Biochemist: How does a nanobody grip a surface that mixes greasy side chains with charged ones, mostly acidic? Our target is a putative quinol monooxygenase from Phaeobacter, possibly just one domain, and the site spans helices and strands.

The target sequence is: MQEAIIVTIKPIRETREAIISMLKEMIRKTQDFPGCLTARFLDSQDRKELVIFQVWDSSEALEAYLTWRAERGDFMQINDYIEEEQVFRTYSVLV

The starting nanobody is: QVQLQESGGGLVQPGGSLRLSCAASGTLSDIILMGWYRQAPGKERELVASIFNSRSTKYAESVEGRFTISRDNVKNTLYLQMNSLKPEDTAMYYCRDILRDSWGQGTQVTVSS

Folding the sequences together gives this model.
Amino acid sequence: MQEAIIVTIKPIRETREAIISMLKEMIRKTQDFPGCLTARFLDSQDRKELVIFQVWDSSEALEAYLTWRAERGDFMQINDYIEEEQVFRTYSVLV
Amino acid sequence: QVQLQESGGGLVQPGGSLRLSCAASGTLSDIILMGWYRQAPGKERELVASIFNSRSTKYAESVEGRFTISRDNVKNTLYLQMNSLKPEDTAMYYCRDILRDSWGQGTQVTVSS
Repeated sequence: MQEAIIVTIKPIRETREAIISMLKEMIRKTQDFPGCLTARFLDSQDRKELVIFQVWDSSEALEAYLTWRAERGDFMQINDYIEEEQVFRTYSVLV
Repeated sequence: QVQLQESGGGLVQPGGSLRLSCAASGTLSDIILMGWYRQAPGKERELVASIFNSRSTKYAESVEGRFTISRDNVKNTLYLQMNSLKPEDTAMYYCRDILRDSWGQGTQVTVSS
């Protein structure tokens, strides 16, 4: 069963370009991770919210990827650039 | 900001049971990958059990079949049911929001005659 994840980030205005640059690099690498079907990085129209949207070929592949990122400390790296904690939500893909 | 607080540790004889709880302040439903870790004196922290999205569980080989991780998103609580405890299970036990690298303060489990 394919699994999706949406990560929502509220960047601090003054350092918005720095976090965008960091996340672009990370997400380009995500596209090559085993089991990743798509990984997109999105900006809201008012530029106050960034969204990471990914689809994985299995829940197991998504879990492995998230564990790998966490072990590297990658989620901690952005804490000084965000107004609030990241919001993570996963979904089963129906179509 | 979610904060985590463990409870339920204590002294128990070999073969006994304990149930650890990890209370979250804030919204537990936003924590998609959680785990229990333990650290014996002089050793590194080791993963004991993890749960992904309330469904997918993984266990260290040394505890599989004896420990059960679960979570209750309504009560904002993560659990570790520990059965058939052995002296080698003696450690400080910690819960963790793995993606945010947020840890509780720990609860001591001591298994001794």

Structural biologist: It has to cover nonpolar surface without leaving polar groups stranded. All structures and binding outcomes here are computed predictions, not measurements. Numbering runs sequentially along each chain, without an antibody scheme.

Biochemist: What does Leu28Ile do in the binder's CDR1?

Structural biologist: Predicted binding is improved. Leucine has no steady contact, whereas isoleucine rests against target Val87 and makes a backbone hydrogen bond to target Arg89. Binder Thr27 and Ser29 also gain contacts, suggesting that the loop settles along the target strand. This becomes the best design so far, the basis for further edits and comparisons.

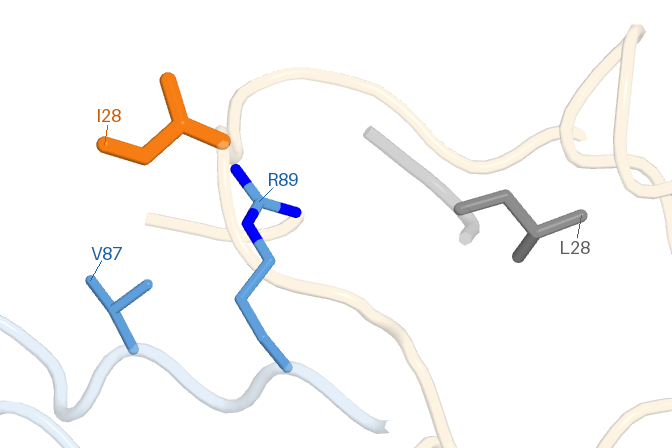
Leu28Ile near target Val87 and Arg89, with the old binder overlaid on the new pose: old side chain gray, new one orange, target residues blue. The close-ups each come from a single predicted structure, whose polar contacts are dashed; a bond that most other predictions lack is treated as absent in the text.

Biochemist: And Asn53Glu, in CDR2?

Structural biologist: This candidate is predicted to bind worse. The hydrogen bond to target Thr90 survives, but the new carboxylate sits near target Glu3, probably causing repulsion. We keep asparagine.

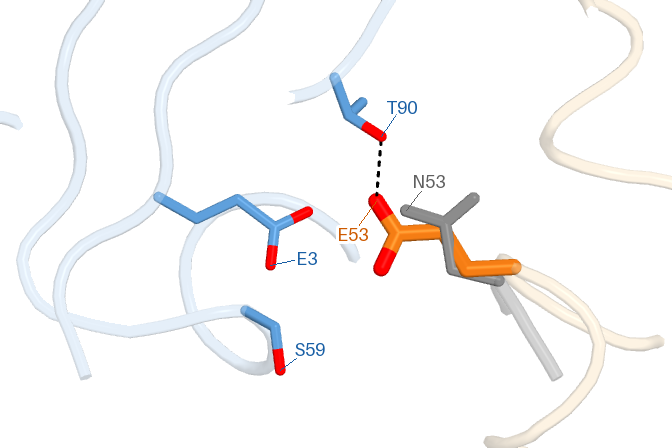
Asn53Glu with target Glu3, Ser59 and Thr90.

Biochemist: What about Asp101Leu in CDR3?

Structural biologist: The modelled interface deteriorates. Both side chains lie against target Met76, so the greasier one finds no new partner. Binder Thr27 and Ile28 lose their contacts, though nothing local explains why.

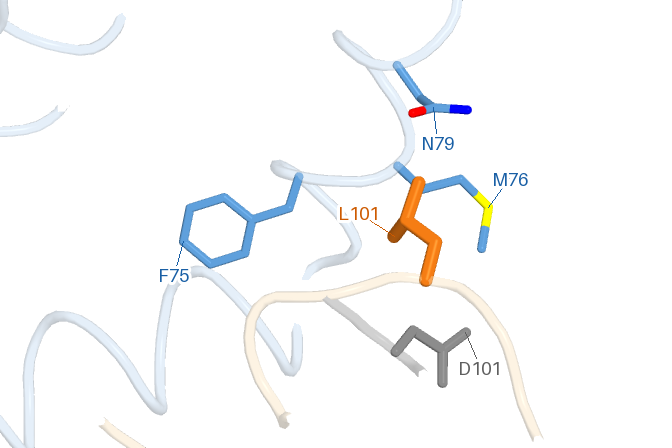
Asp101Leu with target Phe75, Met76 and Asn79.

Biochemist: How does Ile32Leu fare in CDR1?

Structural biologist: Predicted binding is reduced. Either isomer touches target Phe88 and Thr90, but binder Thr27 and Ile28 again let go. The position of the branch may matter for seating the loop.

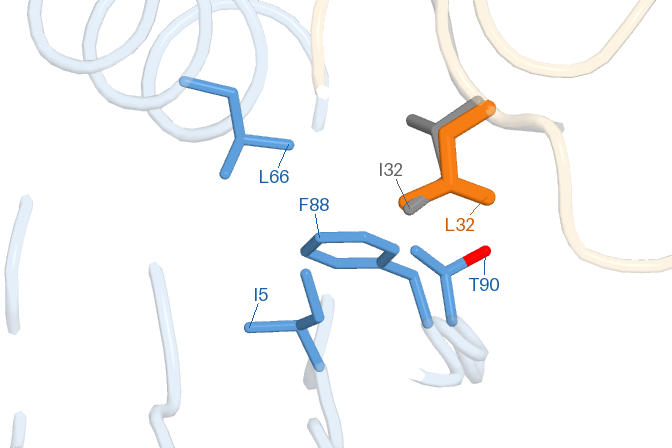
Ile32Leu with target Ile5, Leu66, Phe88 and Thr90.

Biochemist: And Gly26Tyr, in the same loop?

Structural biologist: It is predicted to bind worse. Glycine grazes target Glu85, while tyrosine finds no lasting partner and the next two binder residues disengage. Perhaps the loop needs glycine's backbone freedom.

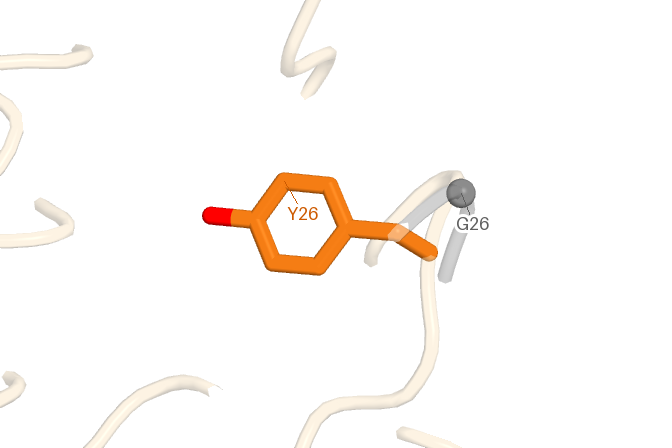
Gly26Tyr, with no target residue near enough to draw.

Biochemist: What happens with Ile31Leu?

Structural biologist: Predicted binding is unchanged. Neither side chain at this CDR1 position holds a contact with the target, which probably explains the tolerance. Isoleucine stays.

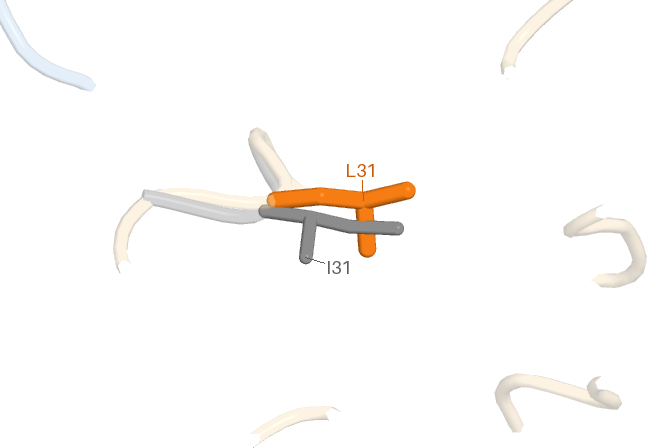
Ile31Leu, with no target residue within drawing range.

Biochemist: What does Phe52Trp do in CDR2?

Structural biologist: The modelled interface deteriorates. Phenylalanine lies against target Ser59, Leu62, Glu63 and Leu66. Tryptophan keeps all but Ser59, and binder Lys58 loses its salt bridge to target Glu63. The larger ring may disturb that pairing.

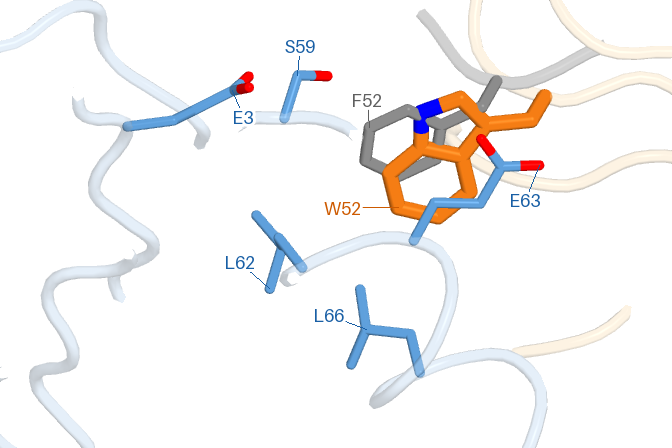
Phe52Trp with target Glu3, Ser59, Leu62, Glu63 and Leu66.

Biochemist: Back in CDR1, what about Ile28Thr?

Structural biologist: Predicted binding holds steady, and we keep isoleucine. Threonine gives up the packing against target Val87 but retains the backbone bond to target Arg89. Threonine and isoleucine both branch at the beta carbon, unlike leucine, so their effect on the backbone may matter more than greasiness.

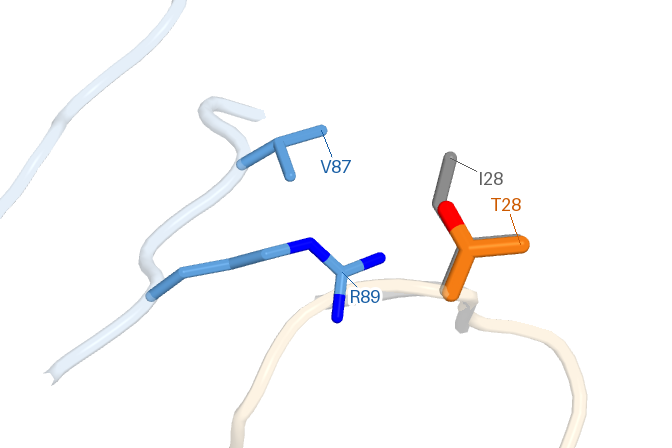
Ile28Thr with target Val87 and Arg89.

Biochemist: And Leu33Arg, at the end of that loop?

Structural biologist: This candidate is predicted to bind worse. Leucine only brushes target Thr67. Arginine forms a salt bridge with target Glu63, but binder Lys58 loses its own, so the edit seems to trade one ion pair for another.

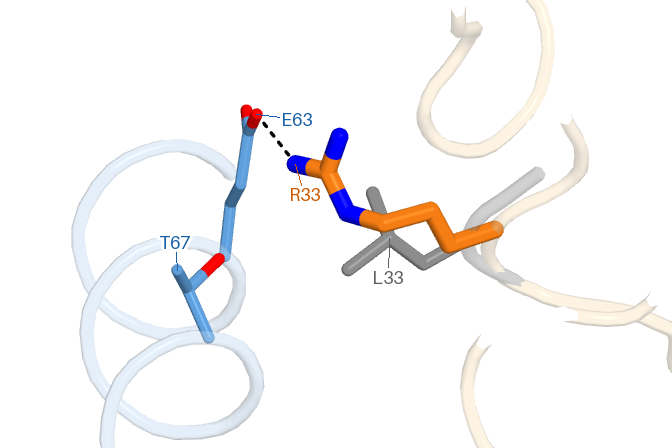
Leu33Arg with target Glu63 and Thr67.

Biochemist: How does Leu99Asn fare in CDR3?

Structural biologist: Predicted binding is sharply reduced. Leucine nestles among target Leu66, Phe75 and Phe88, while asparagine reaches only Phe88. An amide probably pays to shed its water here, with little in return.

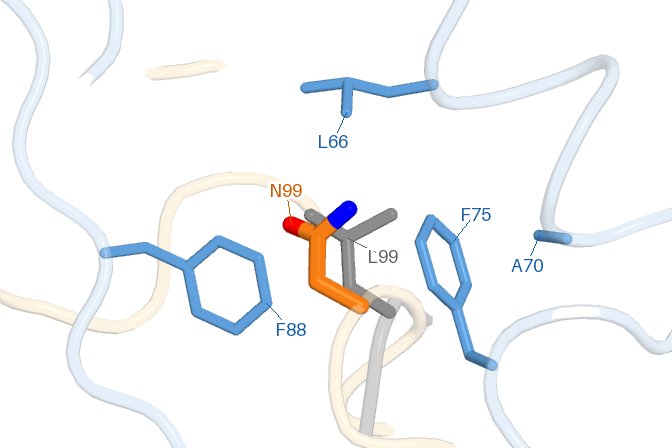
Leu99Asn with target Leu66, Ala70, Phe75 and Phe88.

Biochemist: What about Asp30Gly in CDR1?

Structural biologist: Predicted binding is about the same. The salt bridge to target Arg89 goes, along with packing and a hydrogen bond to target Thr90, but the backbone pairing with target Phe88 remains. New contacts from binder Ser29 and Asn53 may compensate. Aspartate stays.

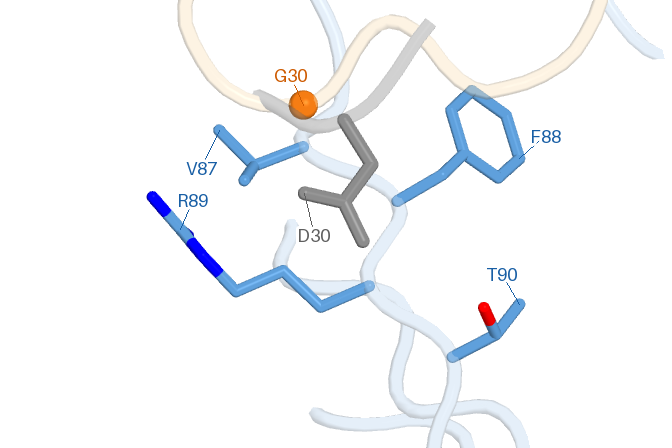
Asp30Gly with target Val87, Phe88, Arg89 and Thr90.

Biochemist: And Arg100Met in CDR3?

Structural biologist: The modelled interface is no better or worse, so arginine stays. Methionine loses the salt bridge to target Glu85 and the hydrogen bond to target Gln86's backbone, but still touches target Phe88. Those polar links may barely outweigh the water they displace.

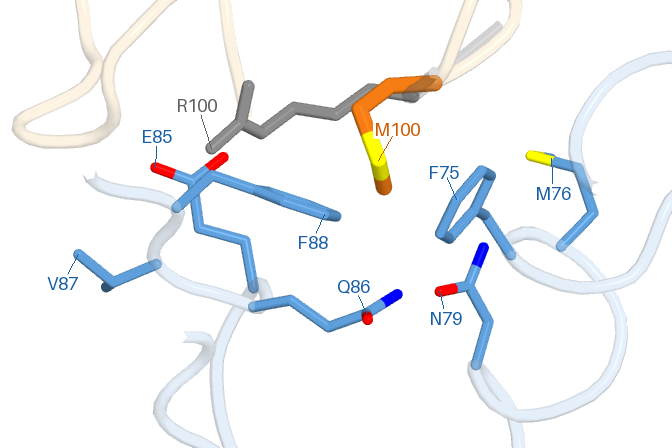
Arg100Met with target Phe75, Met76, Asn79 and Glu85 through Phe88.

Biochemist: What does Ile32Trp do?

Structural biologist: It is predicted to bind far worse. Tryptophan loses isoleucine's hold on target Phe88 and Thr90, binder Ile31 takes up those contacts, and other CDR1 contacts break. The ring seems too large, forcing the loop to rearrange.

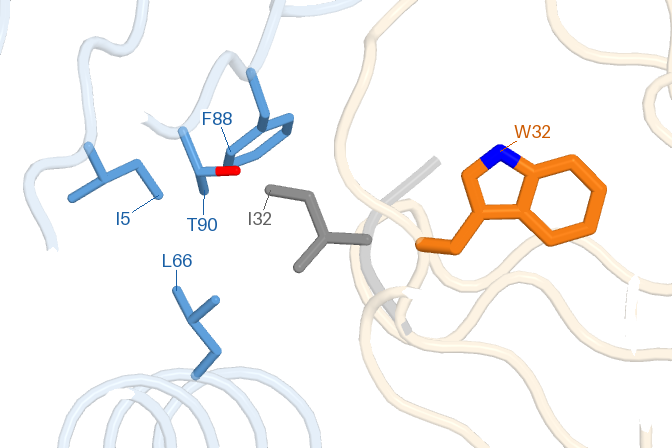
Ile32Trp with target Ile5, Leu66, Phe88 and Thr90.

Biochemist: How about Lys58Val in CDR2?

Structural biologist: Predicted binding is reduced. Lysine pairs with target Glu63, whereas valine, short and neutral, makes no steady contact. This charge appears to be useful.

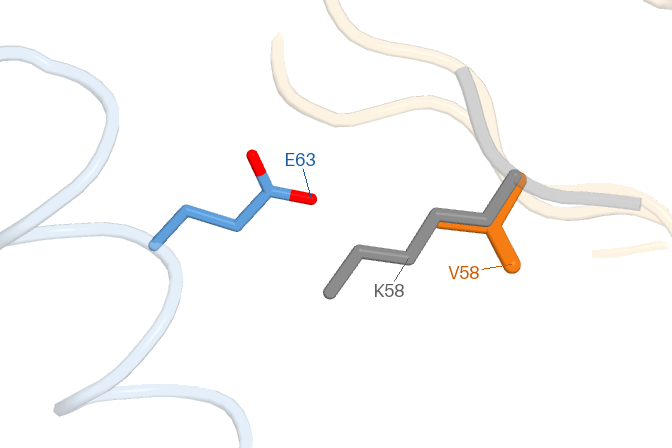
Lys58Val with target Glu63.

Biochemist: And Leu99Gln?

Structural biologist: The modelled interface deteriorates greatly. Glutamine reaches target Phe75 and Phe88 but loses target Leu66. With both amides faring so poorly, this patch seems to need a nonpolar partner.

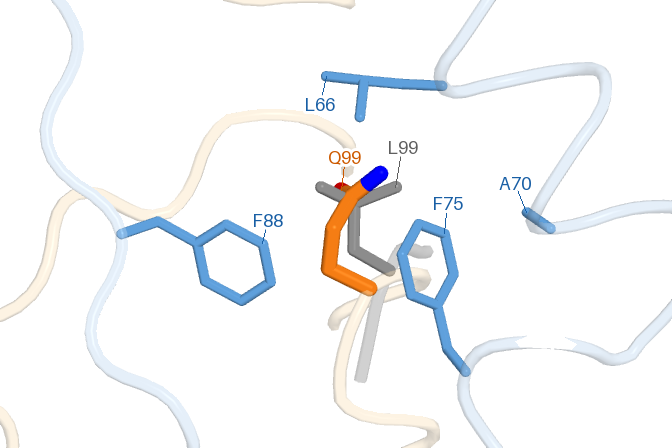
Leu99Gln with target Leu66, Ala70, Phe75 and Phe88.

Biochemist: What happens with Arg55Gly in CDR2?

Structural biologist: This candidate is predicted to bind better and becomes the best design so far. Arginine's salt bridge to target Glu3 disappears, and glycine makes no lasting contact. However, binder Ser54 gains a hydrogen bond to target Glu63, binder Asp30 gains one to target Thr90, and binder Lys58 switches from target Glu63 to Glu71. Glycine may let the loop settle more comfortably.

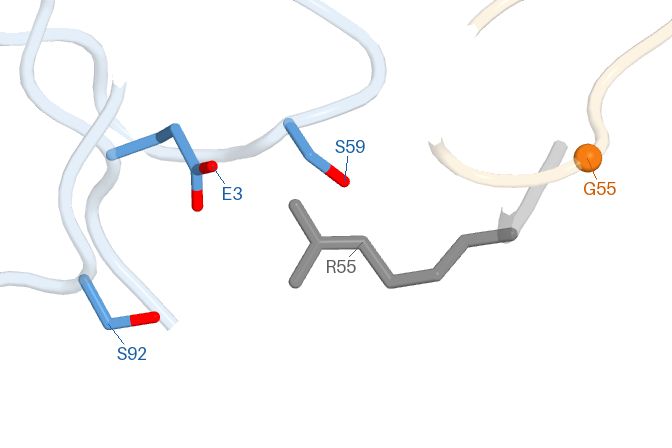
Arg55Gly with target Glu3, Ser59 and Ser92.

Biochemist: On that design, what does Arg100Thr do?

Structural biologist: Predicted binding is unchanged, and arginine stays. Threonine drops the links to target Asn79, Glu85 and Gln86 but, like methionine, still touches target Phe88. The charge again looks dispensable.

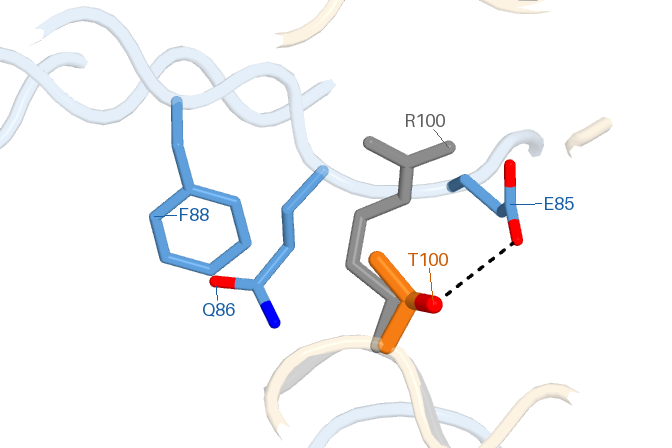
Arg100Thr with target Glu85, Gln86 and Phe88.

Biochemist: And Ser29Gln in CDR1?

Structural biologist: It is predicted to bind worse, so serine stays. Serine sits against target Val87 and hydrogen bonds to target Phe88's backbone. Glutamine does neither, and binder Asp30 loses its backbone pairing with that phenylalanine. The longer side chain probably pushes the loop off the strand.

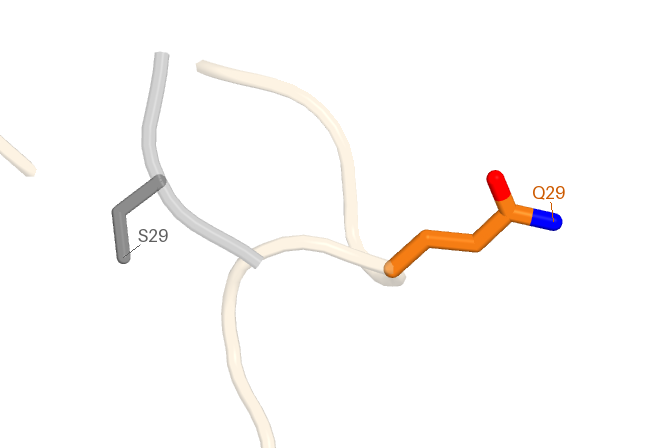
Ser29Gln, with the old binder overlaid on the new pose and no target residue near enough to draw.

Biochemist: Which design comes out best overall?

Structural biologist: The one carrying Leu28Ile and Arg55Gly. It is predicted to bind far better than the starting nanobody, with a confidently modelled interface.

Its sequence is: QVQLQESGGGLVQPGGSLRLSCAASGTISDIILMGWYRQAPGKERELVASIFNSGSTKYAESVEGRFTISRDNVKNTLYLQMNSLKPEDTAMYYCRDILRDSWGQGTQVTVSS

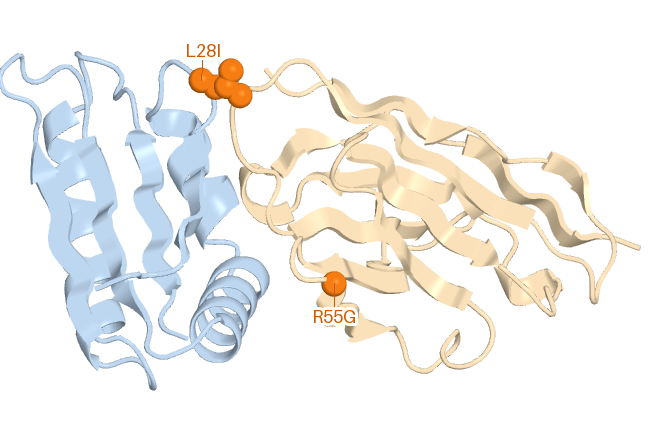
The final complex, with the target pale blue, the binder pale orange and the side chains changed from the start as orange spheres.

Biochemist: So what does this target want from a binder?

Structural biologist: The predictions favor a nonpolar center: binder Leu99 against target Leu66, Phe75 and Phe88, binder Ile32 against target Phe88 and Thr90, and binder Phe52 on the helix bearing target Leu66. They favor a CDR1 lying close along the target strand from Val87 to Thr90, with glycine at binder position 26, a beta-branched residue at 28 and a small serine at 29. In CDR2 they favor glycine at 55 and a lysine at 58 that can reach a target glutamate. The charges at binder positions 30 and 100 appear individually optional.

They disfavor amides at binder position 99, tryptophan at 32 or 52, leucine at 32 or 101, arginine at 33, and an acid at 53 beside target Glu3.